The target is the peptidoglycan-binding protein LysM from Shirahamavirus PTm1.

Target sequence: MLVDDSFERFKFMVGYRESSNNYKAENQYGYIGKYQFGKSALRELGIKCSKEEFKNNPRLQEKAFESLLSINKYRLRKYMHYVGKTINGIKVTESGLLASAHLVGVGNVKKWLRSHGRDVKRDGNGTSLEEYMDLFGGFRTYKIIPKRKIKFNR

Starting minibinder: MIEFSEFLEKNQELIDKGMTRQQFIDLVRQFLPTQKQADEFSKEFKAAGNSLLKKMKVLKKFLGPQ

Computed backbone of the complex, before any changes:
Amino acid sequence: MLVDDSFERFKFMVGYRESSNNYKAENQYGYIGKYQFGKSALRELGIKCSKEEFKNNPRLQEKAFESLLSINKYRLRKYMHYVGKTINGIKVTESGLLASAHLVGVGNVKKWLRSHGRDVKRDGNGTSLEEYMDLFGGFRTYKIIPKRKIKFNR
Amino acid sequence: MIEFSEFLEKNQELIDKGMTRQQFIDLVRQFLPTQKQADEFSKEFKAAGNSLLKKMKVLKKFLGPQ
């Protein structure tokens, strides 16, 4: 069976940006793990284990991240017709949309799309949504199936 | 040549303990297919300095879709 290495590299790039791919990371605001999960994200997924249990569970973190990608893909479902178009010289791709939604917020991605690139959010490091869209373009993310809601029994 | 996910799994304990810049460079070099690519990566990743965006652009060049 062929392993989809492109999706694994996509996740590595997101994890690098969030935590240097460190499952045990925690920042000063209580965000935890490789993908820097917040309390609200864990609550949305129904994940009830302690922070320490979560940090020590790489498989759960990977499943949780993929679930958040599925939820964001669903939230972006009405905007997927932008895939393949170019806005401000940047090709819109599914992987770019999903990464940008995670890193700077799905709402800010929608604003960028609806404004045809006039409304551009920057994160706390000064990196723009457009720079993330470009940086994360071209990865295969078709494994992610859009889902409105996912609940864990953890 | 092993798959990228398998390569990461073999090295995850080191990643979780935190790596110096050189340790991270050495890790990525092990995955790259040729000495030339490994040397280019080292040079470019060091030249990115402390800029997260520049470091990520280098990572995409060497690890991203071709």

All structures and outcomes here come from computational prediction, and none is an experimental measurement.

How does the starting binder respond to D16E/S51N, in helix 1 and a loop respectively?

Result: The mutant is predicted to bind better and becomes the baseline. D16 hydrogen-bonds with the target's N22 and Y23 and touches K24, whereas the longer E16 rests against Y23 and P58. Position 51 makes no lasting contact in either form. Binder S5 gains a backbone hydrogen bond to target D5, while binder Q12 and I15 lose contacts. Helix 1 seems to settle differently, but neither edit can be credited alone.

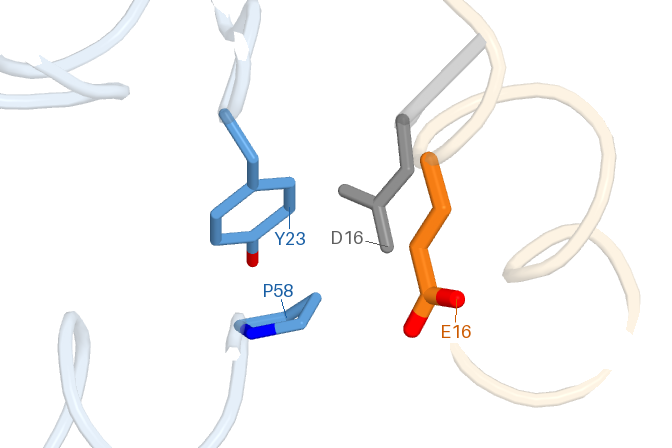
D16E beside target Y23 and P58, with the old binder overlaid on the new pose; the old side chain is gray, the new one orange and target residues blue. The close-ups each come from a single predicted structure, whose polar contacts are dashed; the text goes by what most predictions agree on, which may be fewer bonds.

What does F31H do in the binder's helix 2?

Result: It ranks worse than the baseline and is dropped. F31 lies against target R9, and histidine replaces that contact with a hydrogen bond. A broad nonpolar ring may suit the arginine better, since a hydrogen bond at the surface must compete with water.

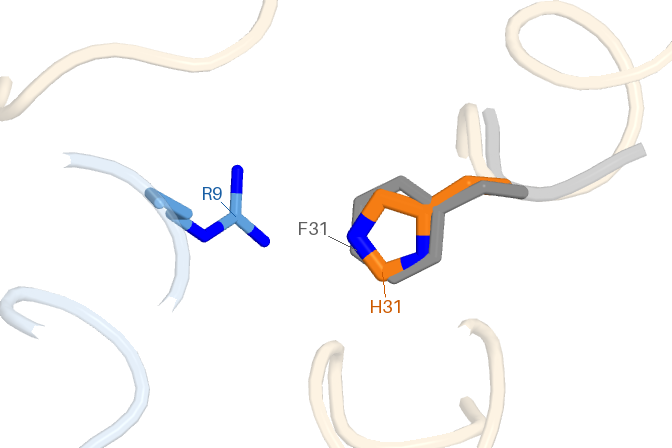
F31H with target R9.

What happens with F4R/L63I, in binder helices 1 and 4?

Result: The pair is predicted to diminish binding, so the baseline stays. F4 forms a backbone hydrogen bond to target D5 and nestles among E8, R9 and F12, but R4 holds none of these. I63 keeps the backbone bond to target R9 and the contact with F12, and adds M13. Losing the ring looks the likelier cause, though the edits are not separated.

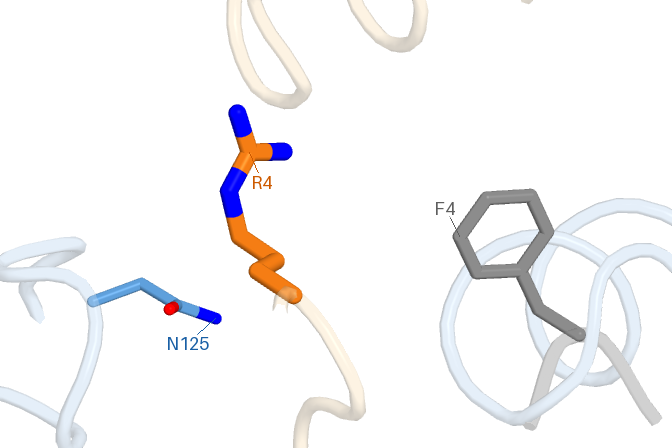
F4R with target N125, the old binder overlaid on the new pose.

How does A47K, in binder helix 3, compare with the baseline?

Result: It scores about the same and is not kept. Neither alanine nor lysine engages the target consistently, which probably explains why the added length and charge matter so little.

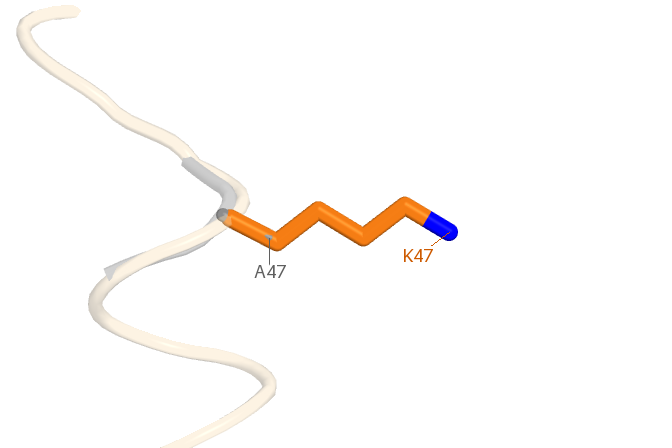
A47K, with no target residue near enough to draw.

What is the effect of L59E in binder helix 4?

Result: This mutant scores below the baseline and is set aside. L59 touches target Y16, and E59 touches both Y16 and M13. Despite the extra contact, a carboxylate is probably a poor match for methionine and an aromatic ring, which offer little in return for the water it sheds.

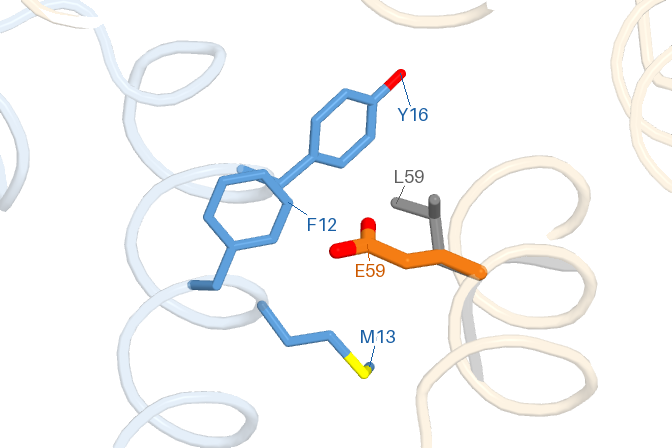
L59E with target F12, M13 and Y16.

What follows from F45M in binder helix 3?

Result: The ranking is essentially unchanged, and F45 stays. The phenylalanine leans on target Y16, which methionine only grazes. That contact appears to contribute little, at least when another hydrophobic side chain fills the position.

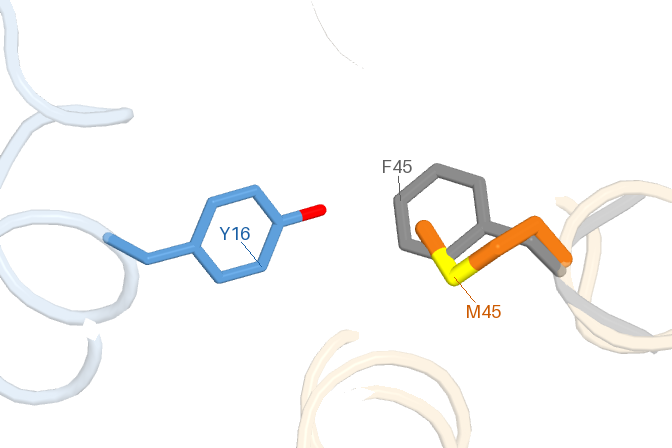
F45M with target Y16.

How does the binder fare with F4K/K55R, in helices 1 and 4?

Result: It is predicted to bind far worse, and both edits are discarded. Like arginine, lysine at position 4 gives up the ring's contacts with target D5, E8, R9 and F12, and binder L8 also leaves F12. R55 hydrogen-bonds to and lies along target Y16, which K55 hardly reaches. Any benefit from that bond seems outweighed by the disruption of helix 1.

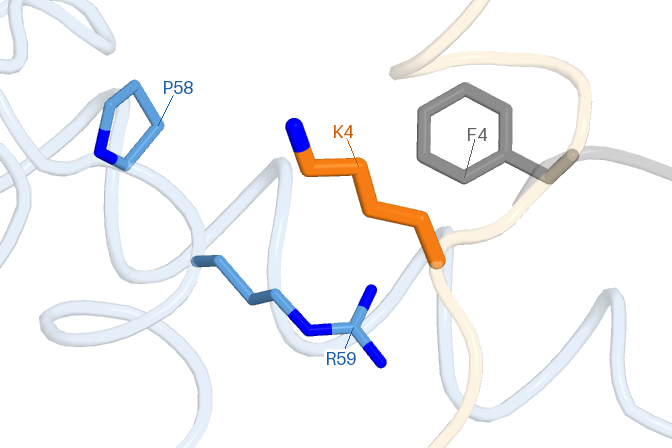
F4K with target P58 and R59, the old binder overlaid on the new pose.

What about E3H/P65W, in the loops at the binder's two ends?

Result: The mutant ranks much worse and goes no further. H3 removes a like-charge pairing with target D5 and only brushes E8. P65 sits against target G138 and F139, while W65 leaves them and just skims R9. Relieving repulsion would normally help, so the loss of the compact proline's fit is the more plausible cause, though it is not tested alone.

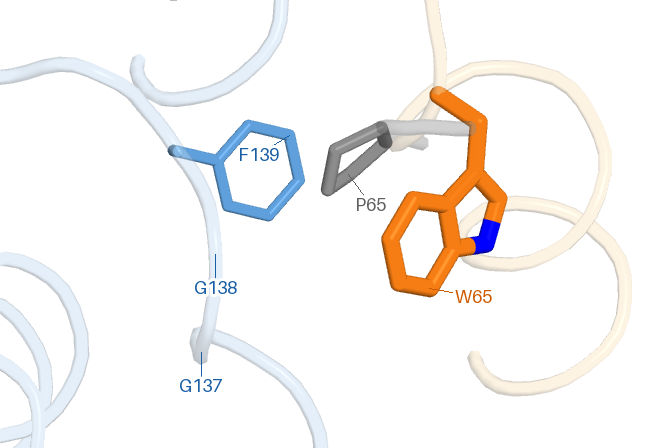
P65W with target G137, G138 and F139.

What comes of L53K/K55L, both in binder helix 4?

Result: Together they score far below the baseline, which is retained. L53 rests against target E131, and K53 forms a salt bridge with it. Position 55 makes only slight contact with target Y16 before and after. These contacts do not explain the drop, but they show that a new salt bridge is no guarantee of a better prediction.

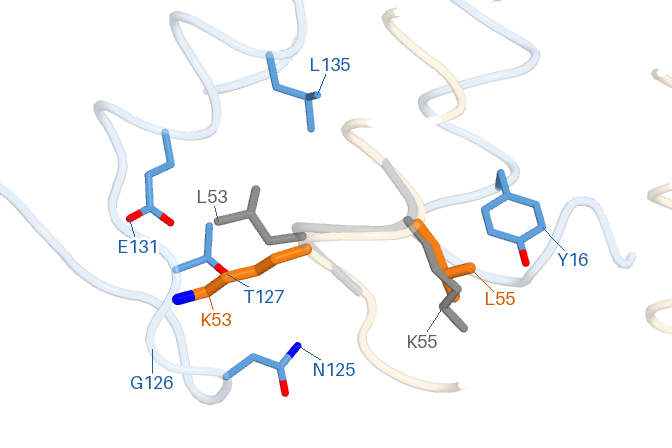
L53K/K55L with target residues including Y16, T127, E131 and L135.

Returning to binder helix 1, what does E16V do?

Result: Predicted binding stays about level, and the baseline keeps E16. Valine touches the same target residues as glutamate, Y23 and P58. This suggests that the contact depends on the side chain's carbon atoms and does not need a negative charge.

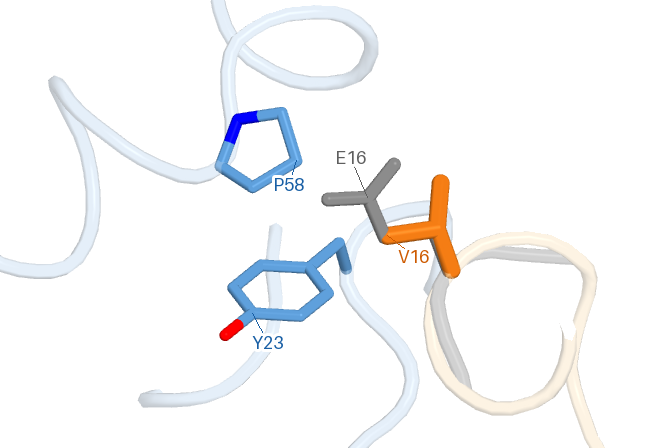
E16V with target Y23 and P58.

How does L63A, in binder helix 4, affect the design?

Result: It is predicted to diminish binding sharply and is not adopted. Alanine preserves the backbone hydrogen bond to target R9 but no longer reaches F12. Binder L59 picks up target F12 and M13, and binder G64 bonds to R9, yet these gains do not compensate. As a single edit, this points to the leucine side chain as an important hydrophobic partner for F12.

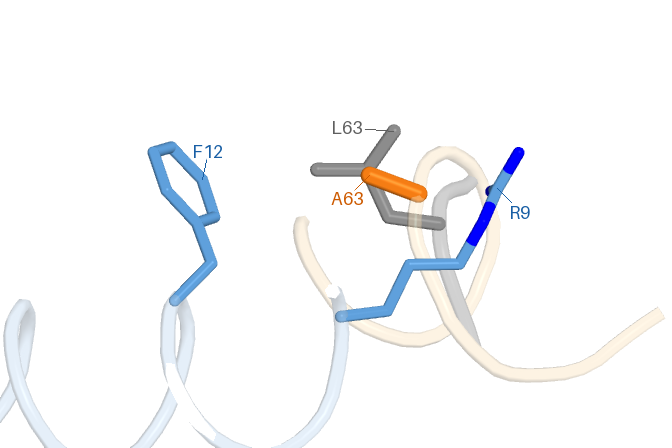
L63A with target R9 and F12.

What does N11S change in binder helix 1?

Result: The mutant ranks better and becomes the baseline, carrying D16E/S51N with it. Neither residue at position 11 has a persistent target contact. Elsewhere, binder F7 now meets target F12 and binder Q12 regains Y23. Near target D5, binder F4 trades its backbone hydrogen bond for a packing contact, S5 loses its bond, and E3's like-charge pairing disappears. The benefit is presumably indirect, through the seating of helix 1.

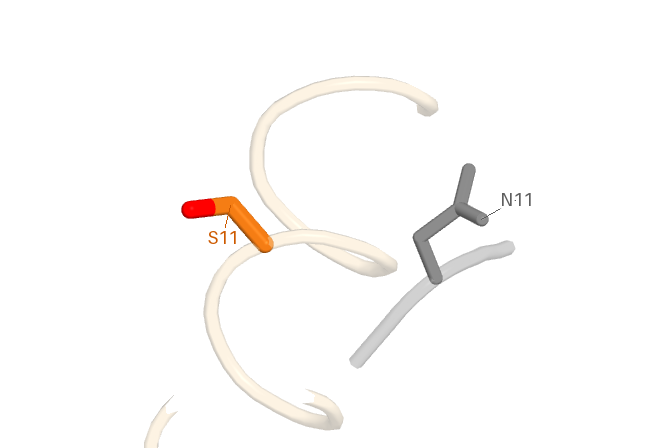
N11S, the old binder overlaid on the new pose, with no target residue near enough to draw.

How does F4Y/L63K, in binder helices 1 and 4, compare with this baseline?

Result: It scores far lower and is dropped. Of F4's target partners D5, E8, R9 and F12, tyrosine keeps only E8. K63 touches target R9 but loses the backbone bond to it and the contact with F12, which binder L8 also leaves. Both edits bring polar groups to a largely nonpolar contact, and either could be responsible.

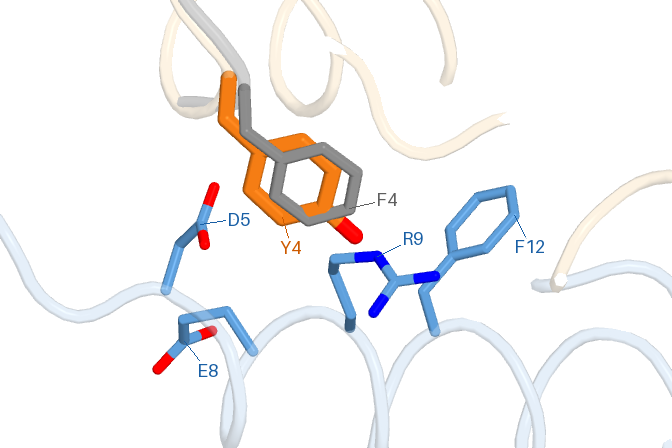
F4Y with target D5, E8, R9 and F12.

What happens with L63Y/P65Y, in the binder's helix 4 and the loop after it?

Result: The pair ranks much worse, leaving the baseline in place. Y63 retains the backbone bond to target R9 and touches R9, F12 and M13. Y65, however, abandons target G138 and F139, as tryptophan did, and binder G64 loses its bond to R9. Bulky rings may crowd this end of the interface, although the cost cannot be divided between them.

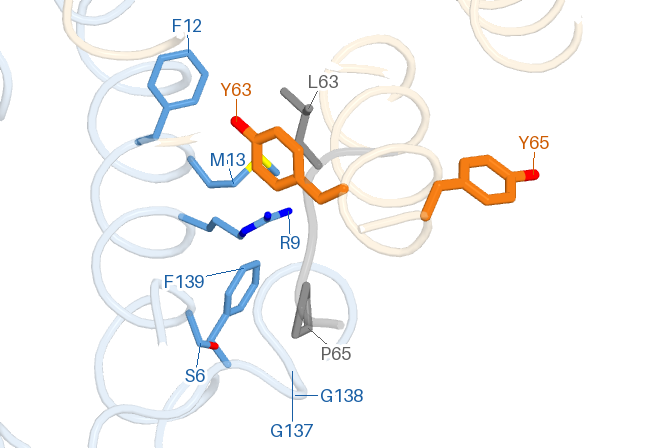
L63Y/P65Y with target residues including R9, F12, M13, G138 and F139.

What is the effect of L59I in binder helix 4?

Result: It ranks about even with the baseline, so leucine remains. Both isomers contact target M13 and Y16. Binder K60 gains target M13, while binder L63 loses F12 without an evident penalty, so that one contact may not be all that L63 contributes. Together with L59E, this suggests that nonpolar character matters more than exact branching at position 59.

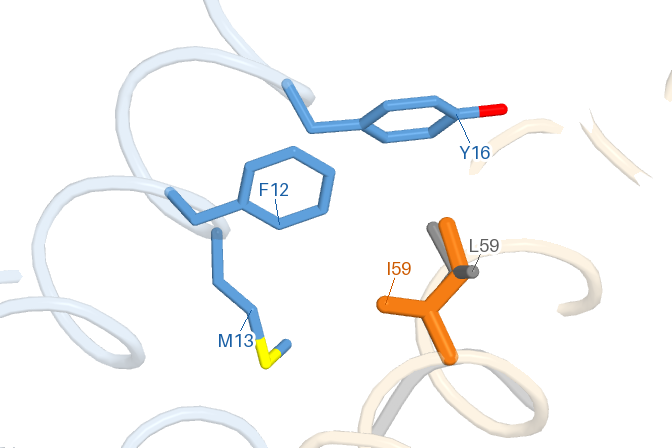
L59I with target F12, M13 and Y16.

How does the binder respond to F4H in helix 1?

Result: This mutant is predicted to bind much worse and is not kept. Histidine touches and hydrogen-bonds to target E8 but gives up D5, R9 and F12. Binder L8 moves from target F12 to Y23, and binder Q12 bonds to N22 and Y23, suggesting that the helix shifts. This edit isolates position 4 and agrees with the arginine, lysine and tyrosine mutants: a nonpolar ring appears to anchor helix 1.

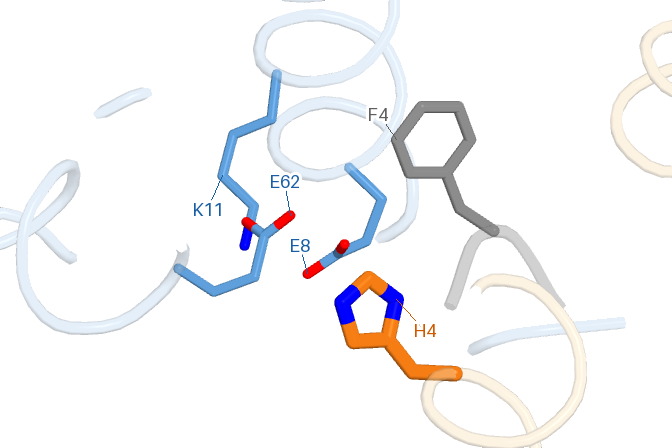
F4H with target E8, K11 and E62, the old binder overlaid on the new pose.

The best design overall is N11S/D16E/S51N. It ranks far better than the start, and its interface is predicted with confidence.

Final sequence: MIEFSEFLEKSQELIEKGMTRQQFIDLVRQFLPTQKQADEFSKEFKAAGNNLLKKMKVLKKFLGPQ

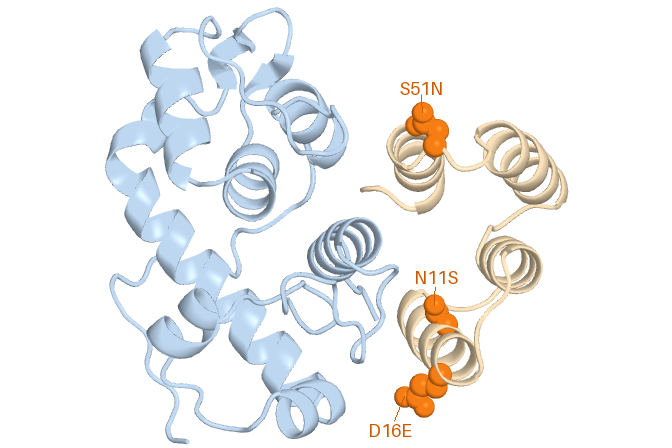
The whole final complex, with the target pale blue, the binder pale orange and side chains that differ from the start as orange spheres.

For this target, the predictions favor hydrophobic coverage of the helix bearing R9, F12, M13 and Y16. Binder F4, F7, L8, F24 and L63 surround target F12, binder F31 lies against R9, and binder L52, M56 and L59 cover Y16. Single edits support phenylalanine at positions 4 and 31, a side chain of leucine's bulk at 63, and leucine or isoleucine at 59.

Beside this patch, binder K60 hydrogen-bonds to the backbone of target D134, L135 and G137, and binder P65 fits against G138 and F139. Keeping both looks sensible, although K60 is never edited and P65 changes only in pairs. Binder positions 16, 45 and 47 tolerate the single edits tried, and serine at 11 is favored without touching the target.

The predictions argue against polar or charged replacements at binder positions 4, 31 and 59, against shrinking L63 and, less certainly, against large rings at 65. New hydrogen bonds or salt bridges repeatedly fail to improve the ranking when nonpolar packing is given up along the way.